Designing a nanobody against ZapA

The binder covers a mostly helical surface of the bacterial cell division protein ZapA, where a hydrophobic patch lies beside an acidic stretch. Every effect on binding described here, like every structure, comes from computation rather than experiment.

Target sequence: MQATVKILDEDYAIECADCDHRRLEDLARALDTRLRGFSGDASALRRLVLTSLGLIDEAQATSAALARARCEIERLTDMLVEAQLGAHSQEPPDTPDRGRVSALRVAQGRA

Starting nanobody: DVQLVESGGGLVQPGGSLRLSCAASESNFALHPMAWYRQGPGEQRELVAVIFSGDITYYADSVKGRFTISRDNAKNMVYLLMSNLRPEDTAVYYCNRLGAGPWGQGTQVTVSS

Predicted structure:
Amino acid sequence: MQATVKILDEDYAIECADCDHRRLEDLARALDTRLRGFSGDASALRRLVLTSLGLIDEAQATSAALARARCEIERLTDMLVEAQLGAHSQEPPDTPDRGRVSALRVAQGRA
Amino acid sequence: DVQLVESGGGLVQPGGSLRLSCAASESNFALHPMAWYRQGPGEQRELVAVIFSGDITYYADSVKGRFTISRDNAKNMVYLLMSNLRPEDTAVYYCNRLGAGPWGQGTQVTVSS
């Protein structure tokens, strides 16, 4: 199926599945909004170049921030597990019928 | 919930200097290229300068060599150092993410003798 999107008042026909039309329209609207954020006499090419540089820069910065956040979550999770194990080790566990530890782990264990 | 507050404007003589500041309250400030724009009386808002990651910058031809954009990601601040100001630099100056977004009140810069 073909969808037509409008960017800076120009039409673009793009082949996509019907279930992807909404997503394509949202992407086109987002791009159009960024390009129209330039006012004055900036050419369409200059707007596109600056917008593309901004998008690539944001993507690289976002990827780096995500990697750092994942590392910090792992570090904090390890610290929490170690603190939990330390507290648990000071009191010998009863036979397996006494475990409430897994409920705490579920609340904190997402990564 | 993005808040952008521009400050540092004022009245200066031609050839003078000003430093504009932009305080951002968004938690993802460092992820976005930031820009300064200006709007003169009866004119459309125009791009003045952009700062990307690190020290990569872009300037409109009309201000190149006179203006310097910088940022401090730890403080969520963007700056515009304006030197050798001219009457045609008179405008309300806005900071924002590159492209579009909500606009603050801006800060007035007036260059006249």

Residues are numbered sequentially along each chain, not by an antibody scheme. At the start, the binder's CDR1 and CDR2 loops lie along target Leu50 to Ala61, which includes Asp57 and Glu58, while CDR3 and the framework meet the target loop holding Phe38 and Ser39. Each variant is built on, and compared with, the best design so far, called the template.

1. What do S53T and G54R in CDR2 do? Predicted affinity rises, and this variant becomes the template. Binder Thr53 keeps serine's hydrogen bonds to target Asp57 and adds packing against Asp57 and Ala61, plausibly through its extra methyl group. Binder Arg54 has no steady contact here, but the paired edits cannot be credited separately.

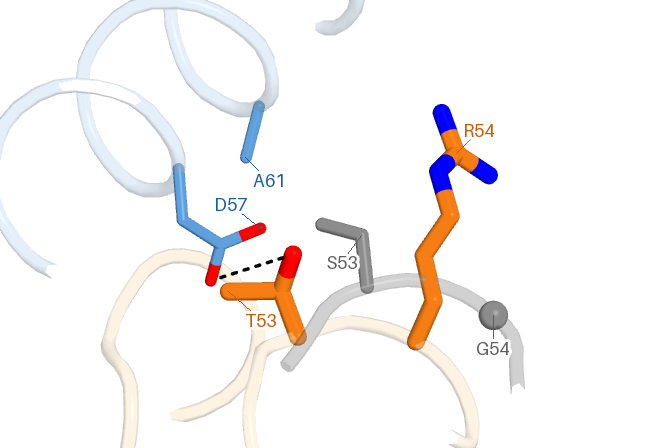
S53T and G54R near target Asp57 and Ala61, with old side chains gray, new ones orange and target residues blue. Only one of the repeated predictions is pictured each time, with dashes for its possible hydrogen bonds; the discussion ignores those that don't recur across predictions.

2. How does P33H in CDR1 fare with G101Q in CDR3? Computed binding goes down sharply, and no reliable pose emerges. Binder Pro33 sits against target Gly54, Asp57 and Glu58, where a larger, polar ring may not fit. Binder Gly101 has no lasting contact, though replacing it could alter its loop.

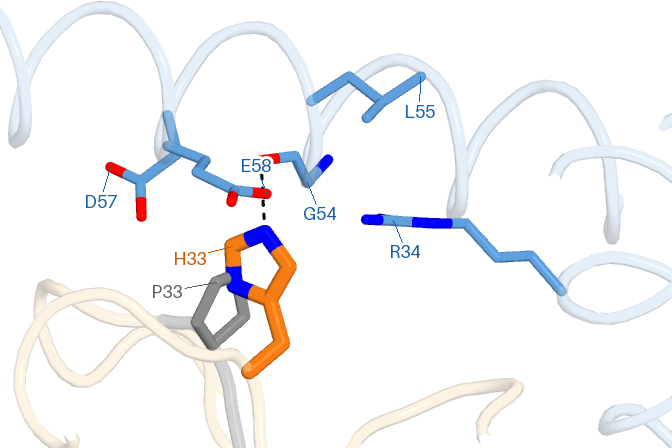
P33H with target Arg34, Gly54, Leu55, Asp57 and Glu58.

3. What follows from L31S in CDR1 and T53L in CDR2? The calculation strongly disfavors them and cannot place the binder with confidence. Serine shortens the side chain resting on target Ala61, while leucine removes the hydroxyl available to target Asp57. Either loss could matter.

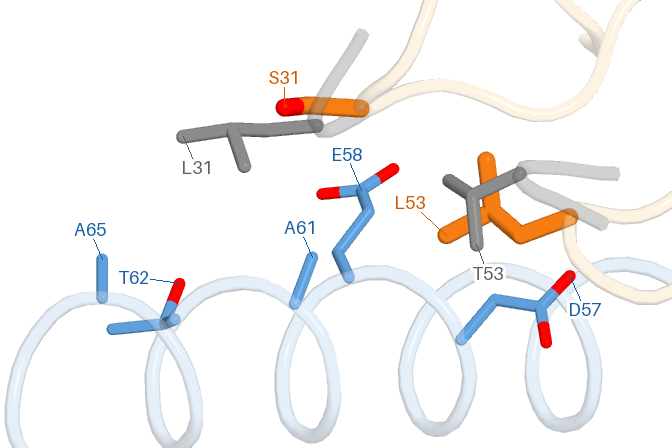
T53L and L31S with target Asp57, Glu58, Ala61, Thr62 and Ala65.

4. What about L31F in CDR1 with G99A in CDR3? The pair is predicted to be harmful. Binder Phe31 lies on target Ala65 instead of Ala61, and binder Ala99 packs against target Arg34 and Phe38, where glycine only grazed Thr33 and Arg34. The new packing may not make up for leaving Ala61.

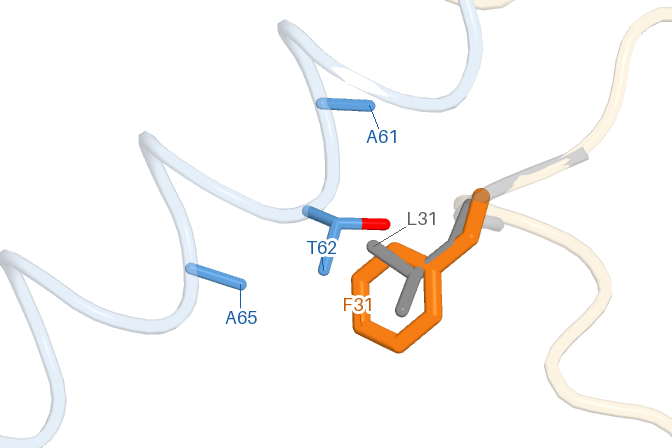
L31F with target Ala61, Thr62 and Ala65.

5. How do F52S in CDR2 and L98F and G101P in CDR3 fare? Predicted affinity falls. Binder Phe52 covers target Leu53, Gly54 and Asp57, whereas serine just brushes Asp57. Binder Phe98 leaves leucine's place on target Phe38 for Arg34, Thr51 and Gly54, with a backbone hydrogen bond to Arg34; binder Pro101 makes no steady contact. Lost hydrophobic cover is a likely cost.

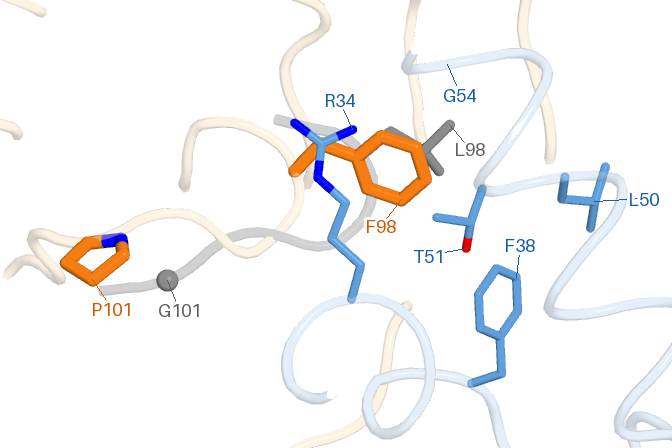
L98F and G101P with target Arg34, Phe38, Leu50, Thr51 and Gly54.

6. What happens with T53R and Y58F, both in CDR2? They are predicted to be very harmful, leaving no dependable pose. Arginine could complement target Asp57 in charge, but may be too long for threonine's place. Phenylalanine lacks the hydroxyl that binder Tyr58 uses to hydrogen-bond to target Arg46.

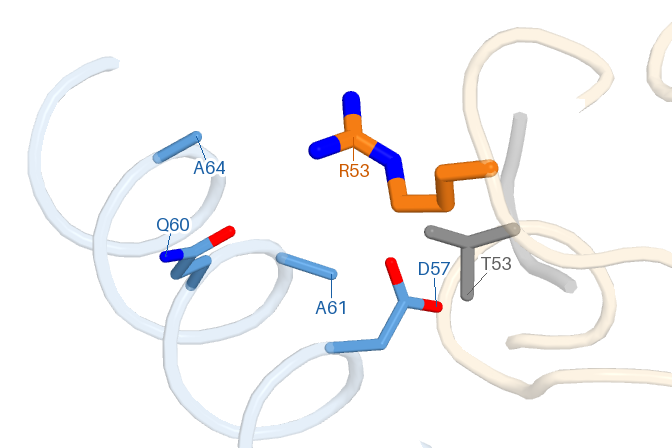
T53R with target Asp57, Gln60, Ala61 and Ala64.

7. And L31K in CDR1 with Y58R in CDR2? Computed binding goes down steeply, and the binder's placement becomes uncertain. Both edits put positive charges where the template packs against nonpolar target residues, Ala61 and Leu50. Binder Arg58 might also repel target Arg46.

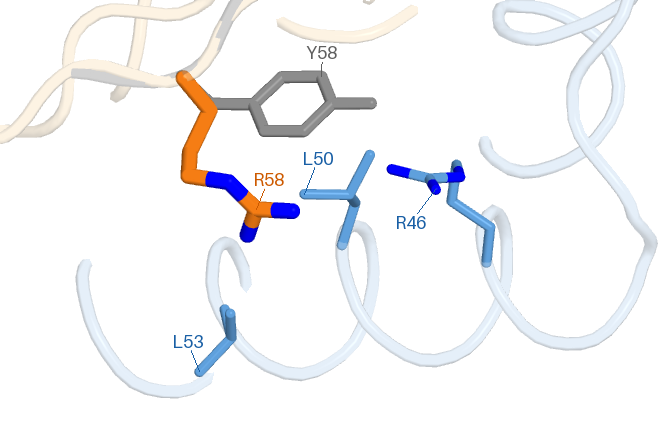
Y58R, overlaid on the earlier design's pose, with target Arg46, Leu50 and Leu53.

8. What comes of A30S and P33I in CDR1 plus G99S in CDR3? The calculation favors them, and all carry into the new template. Binder Ile33 keeps packing on target Gly54 and Glu58, loses Asp57, and adds a backbone hydrogen bond to Glu58, which proline cannot donate. Binder Ser30 has no steady contact, and Ser99 only skims target Thr33 and Gly37. Elsewhere, binder His32 loses its hydrogen bond to target Glu58, binder Tyr37 gains one to the backbone of target Gly37, and binder Val50 meets target Phe38. The benefit may come from this wider resettling.

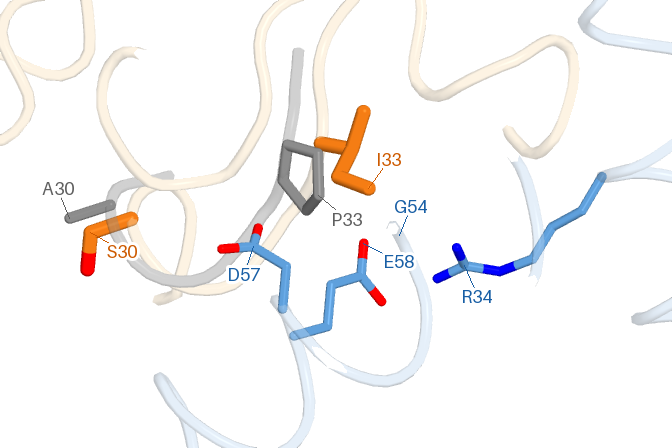
P33I and A30S with target Arg34, Gly54, Asp57 and Glu58.

9. What is the effect of L31S in CDR1 with V50T and F52I in CDR2? Predicted affinity falls a long way, without a trustworthy pose. The edits shrink the side chain on target Ala61, bring a hydroxyl toward target Phe38 and remove the ring over target Leu53 and Gly54. Each could weaken nonpolar packing.

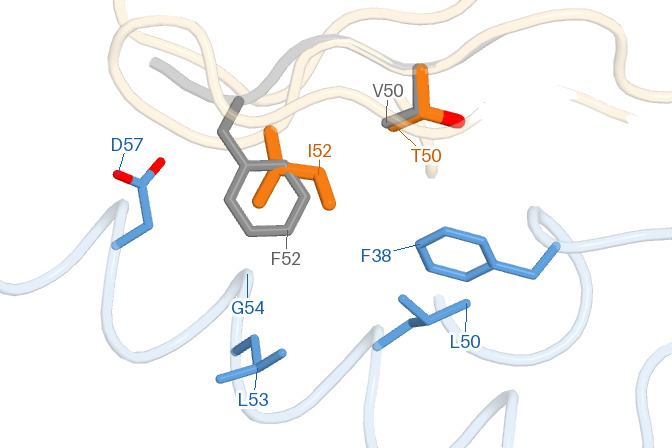
F52I and V50T, overlaid on the earlier design's pose, with target Phe38, Leu50, Leu53, Gly54 and Asp57.

10. How does I33P in CDR1 fare with I56V in CDR2 and A100G in CDR3? The set is disfavored by the calculation. Binder Pro33 regains target Asp57 but forfeits the backbone bond to Glu58, while binder Val56 and Gly100 have no steady partners. Contacts from binder Tyr37, Leu47 and Val50 to target Gly37, Ser39 and Phe38 are also lost, suggesting a poorer overall seating.

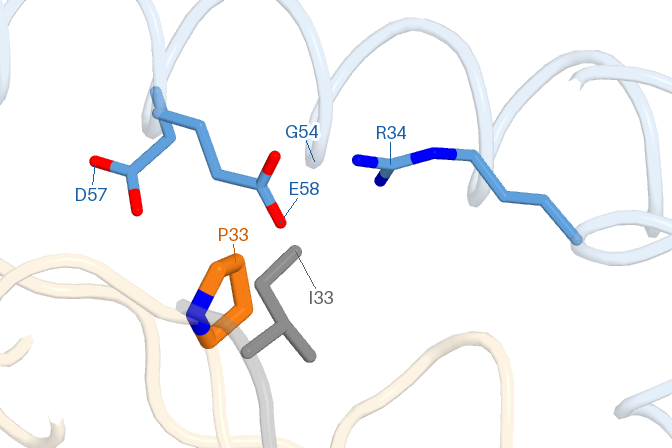
I33P with target Arg34, Gly54, Asp57 and Glu58.

11. What do L31R in CDR1 and V50I in CDR2 bring? Computed binding goes down heavily, and no pose is convincing. Arginine may suit the small, nonpolar target Ala61 poorly, and even isoleucine's extra carbon could crowd target Phe38.

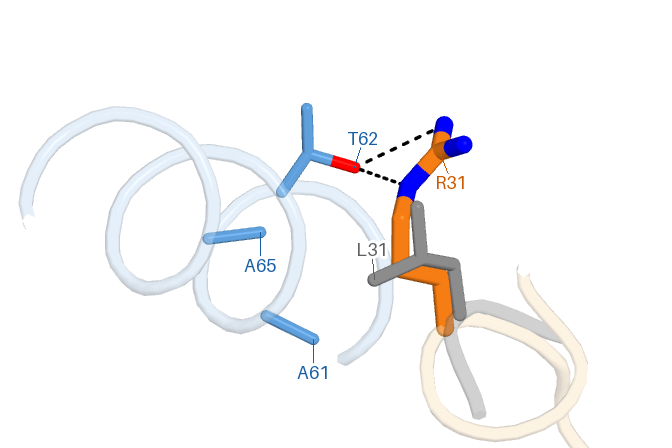
L31R with target Ala61, Thr62 and Ala65.

12. What about tyrosines in CDR1 and CDR2, through L31Y and F52Y? These are predicted to be severely harmful, with the pose left unresolved. Binder Tyr31 brings bulk toward target Ala61, and binder Tyr52 adds a hydroxyl to the ring lying on target Leu53, Gly54 and Asp57. Crowding or a buried, unpaired hydroxyl could be responsible.

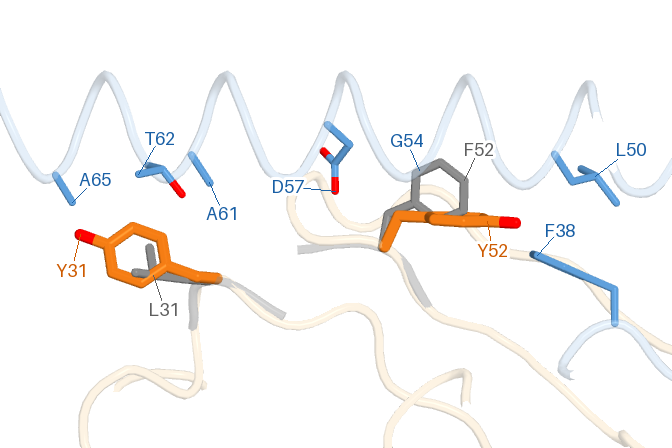
F52Y and L31Y, overlaid on the earlier design's pose, with target Phe38, Leu50, Gly54, Asp57, Ala61, Thr62 and Ala65.

13. How does L31F in CDR1 fare alongside S99Q in CDR3? Predicted affinity falls. Binder Phe31 again trades target Ala61 for Ala65, while binder Gln99 skims target Thr33 and Gly37 much as serine does. The visible change is at binder position 31, suggesting that leucine fits better there.

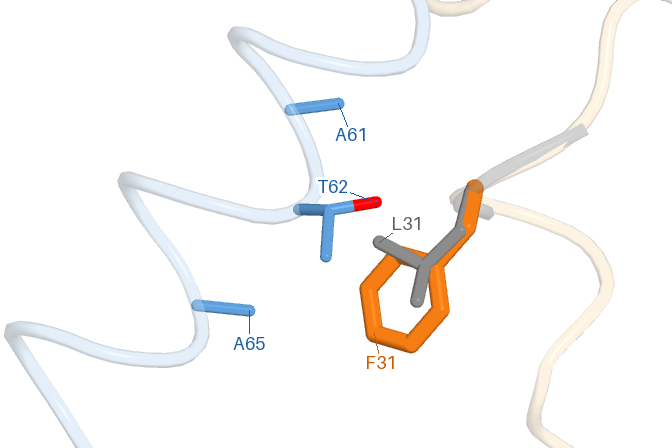
L31F with target Ala61, Thr62 and Ala65.

14. What follows from T53L and Y58N in CDR2 with L98G in CDR3? The calculation disfavors them heavily and settles on no firm pose. The variant loses the hydroxyl facing target Asp57, the tyrosine ring now resting on target Phe38 and Leu50, and a leucine against Phe38. Both the acidic and hydrophobic regions probably suffer.

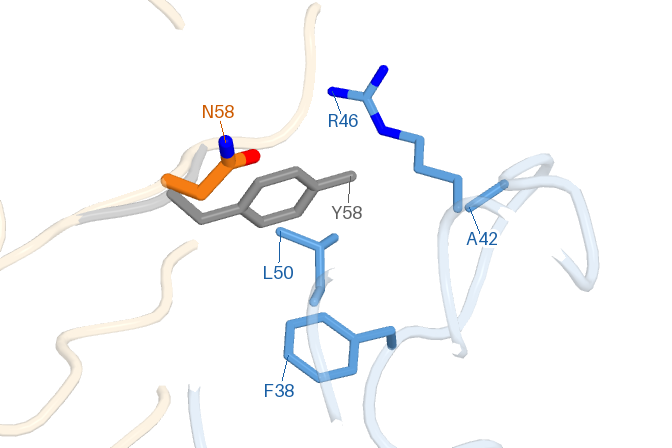
Y58N, overlaid on the earlier design's pose, with target Phe38, Ala42, Arg46 and Leu50.

15. What do D55G in CDR2 and A100G in CDR3 do? They are predicted to be helpful, and both enter the template. Binder position 55 has no steady contact before or after, position 100 still just grazes target Thr33, and binder Leu98 gains packing on target Gly37. The contacts explain little, though removing a negative charge may help near an acidic surface.

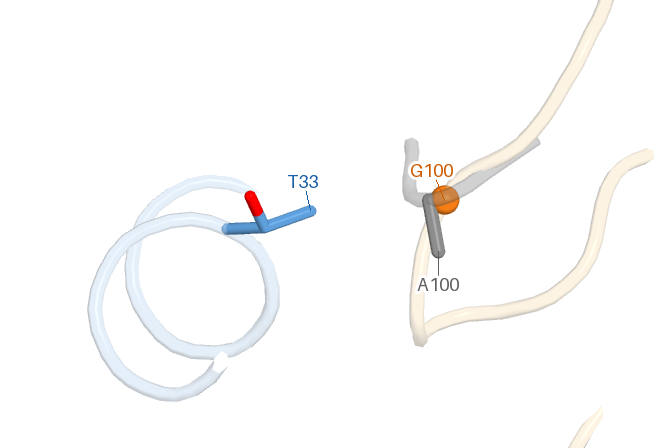
A100G with target Thr33.

16. How do Y58R in CDR2 and S99A in CDR3 fare? Predicted affinity falls sharply, and the pose cannot be trusted. Binder Ser99 only brushes target Thr33 and Arg34, so the likelier cause is replacing the aromatic ring on target Phe38 and Leu50 with a charged side chain.

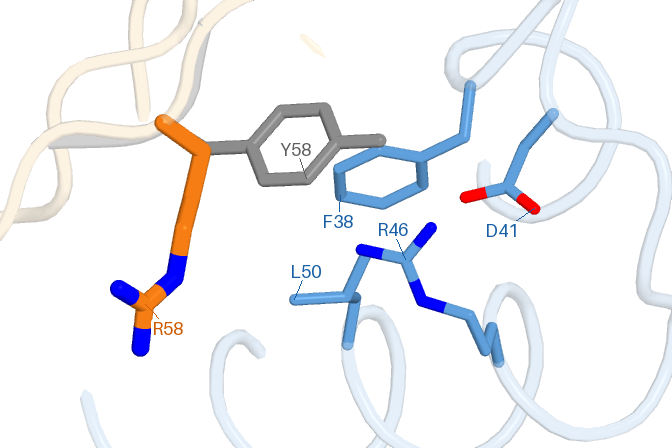
Y58R, overlaid on the earlier design's pose, with target Phe38, Asp41, Arg46 and Leu50.

17. What happens with S30T in CDR1 and R54L in CDR2? Computed binding goes down. In this template, binder Arg54 hydrogen-bonds to target Gln60; leucine cannot, and merely grazes Asp57. Binder Thr30 loses serine's faint touch on target Ala61, and binder Thr53 comes off target Glu58. The missing hydrogen bond is a plausible cause.

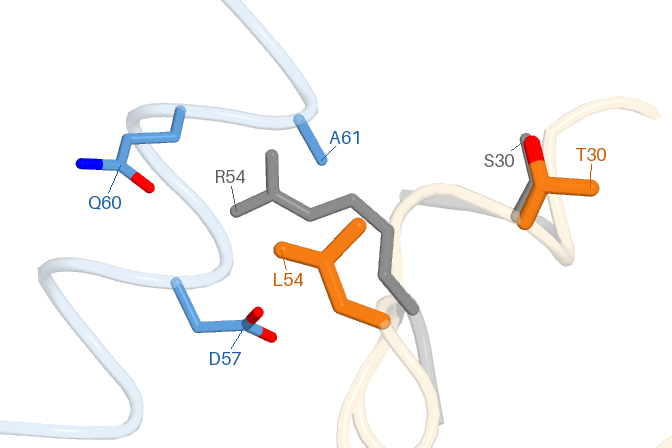
R54L and S30T with target Asp57, Gln60 and Ala61.

18. What about restoring starting residues across the CDRs with I33P, R54G and S99G? The combination is predicted to be harmful. Binder positions 33 and 54 lose their hydrogen bonds to target Glu58 and Gln60, and Gly99 touches only lightly. Binder Val50 and Phe52 lose packing on target Phe38 and Gly54. Hydrogen bonds gained elsewhere, including binder His32 to target Glu58, apparently do not compensate.

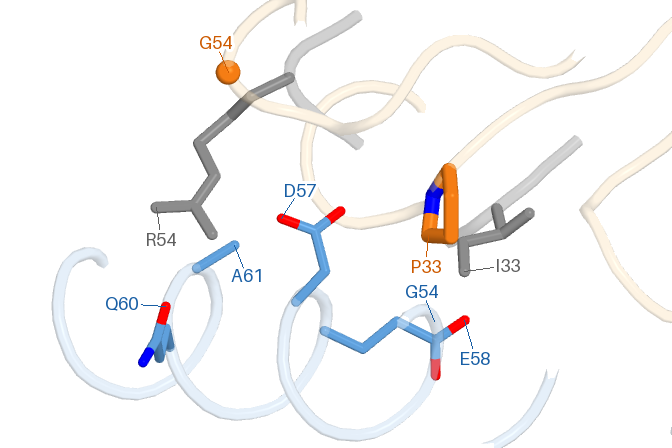
I33P and R54G with target Gly54, Asp57, Glu58, Gln60 and Ala61.

19. What comes of I33A in CDR1 with R54G and I56S in CDR2? The calculation strongly disfavors them. Binder Ala33 keeps the backbone bond to target Glu58 but loses the packing on Gly54 and Glu58, suggesting that the bond alone is not enough. Binder Gly54 cannot reach target Gln60, Ser56 has no steady contact, and binder Leu47 and Val50 lose contacts with target Ser39 and Phe38.

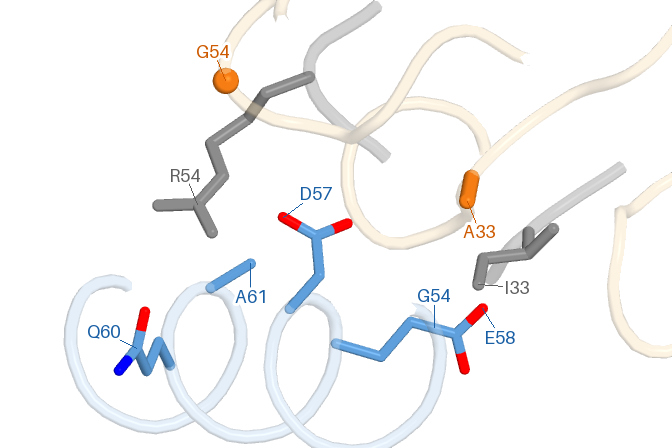
I33A and R54G with target Gly54, Asp57, Glu58, Gln60 and Ala61.

The best design is variant 15, carrying A30S, P33I, S53T, G54R, D55G, G99S and A100G. Its predicted binding is far better than the starting design's, with moderate confidence in the modelled interface.

Final nanobody: DVQLVESGGGLVQPGGSLRLSCAASESNFSLHIMAWYRQGPGEQRELVAVIFTRGITYYADSVKGRFTISRDNAKNMVYLLMSNLRPEDTAVYYCNRLSGGPWGQGTQVTVSS

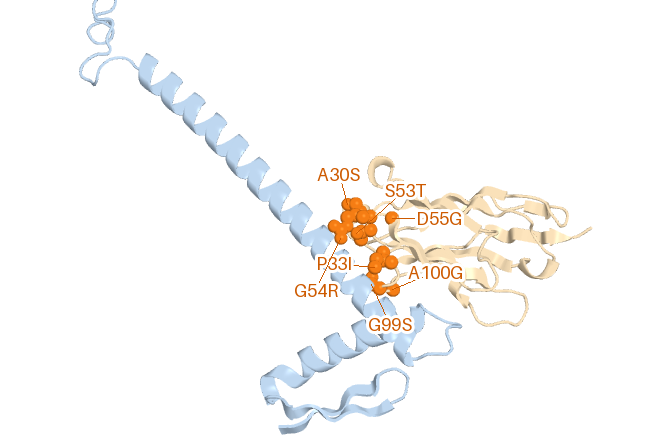
The final complex, with the target pale blue, the binder pale orange and side chains that differ from the start as orange spheres.

What does ZapA want from a binder? Because the edits come in groups, preferences at single positions remain inferences. Along the acidic stretch, the predictions favor isoleucine at binder position 33, combining packing with a backbone bond to target Glu58; threonine at 53, hydrogen-bonding to target Asp57; and a long hydrogen-bond donor, arginine, at 54, reaching target Gln60. They favor leucine at binder position 31 against target Ala61, and phenylalanine at 52 over target Leu53 and Gly54.

Around target Phe38 and Leu50, the predictions favor hydrophobic cover from binder Leu47, Val50, Tyr58 and Leu98. They argue against charged, small polar or aromatic replacements at binder position 31, proline, histidine or alanine at 33, long side chains at 53, arginine at 58, and stripping the aromatic rings from 52 or 58.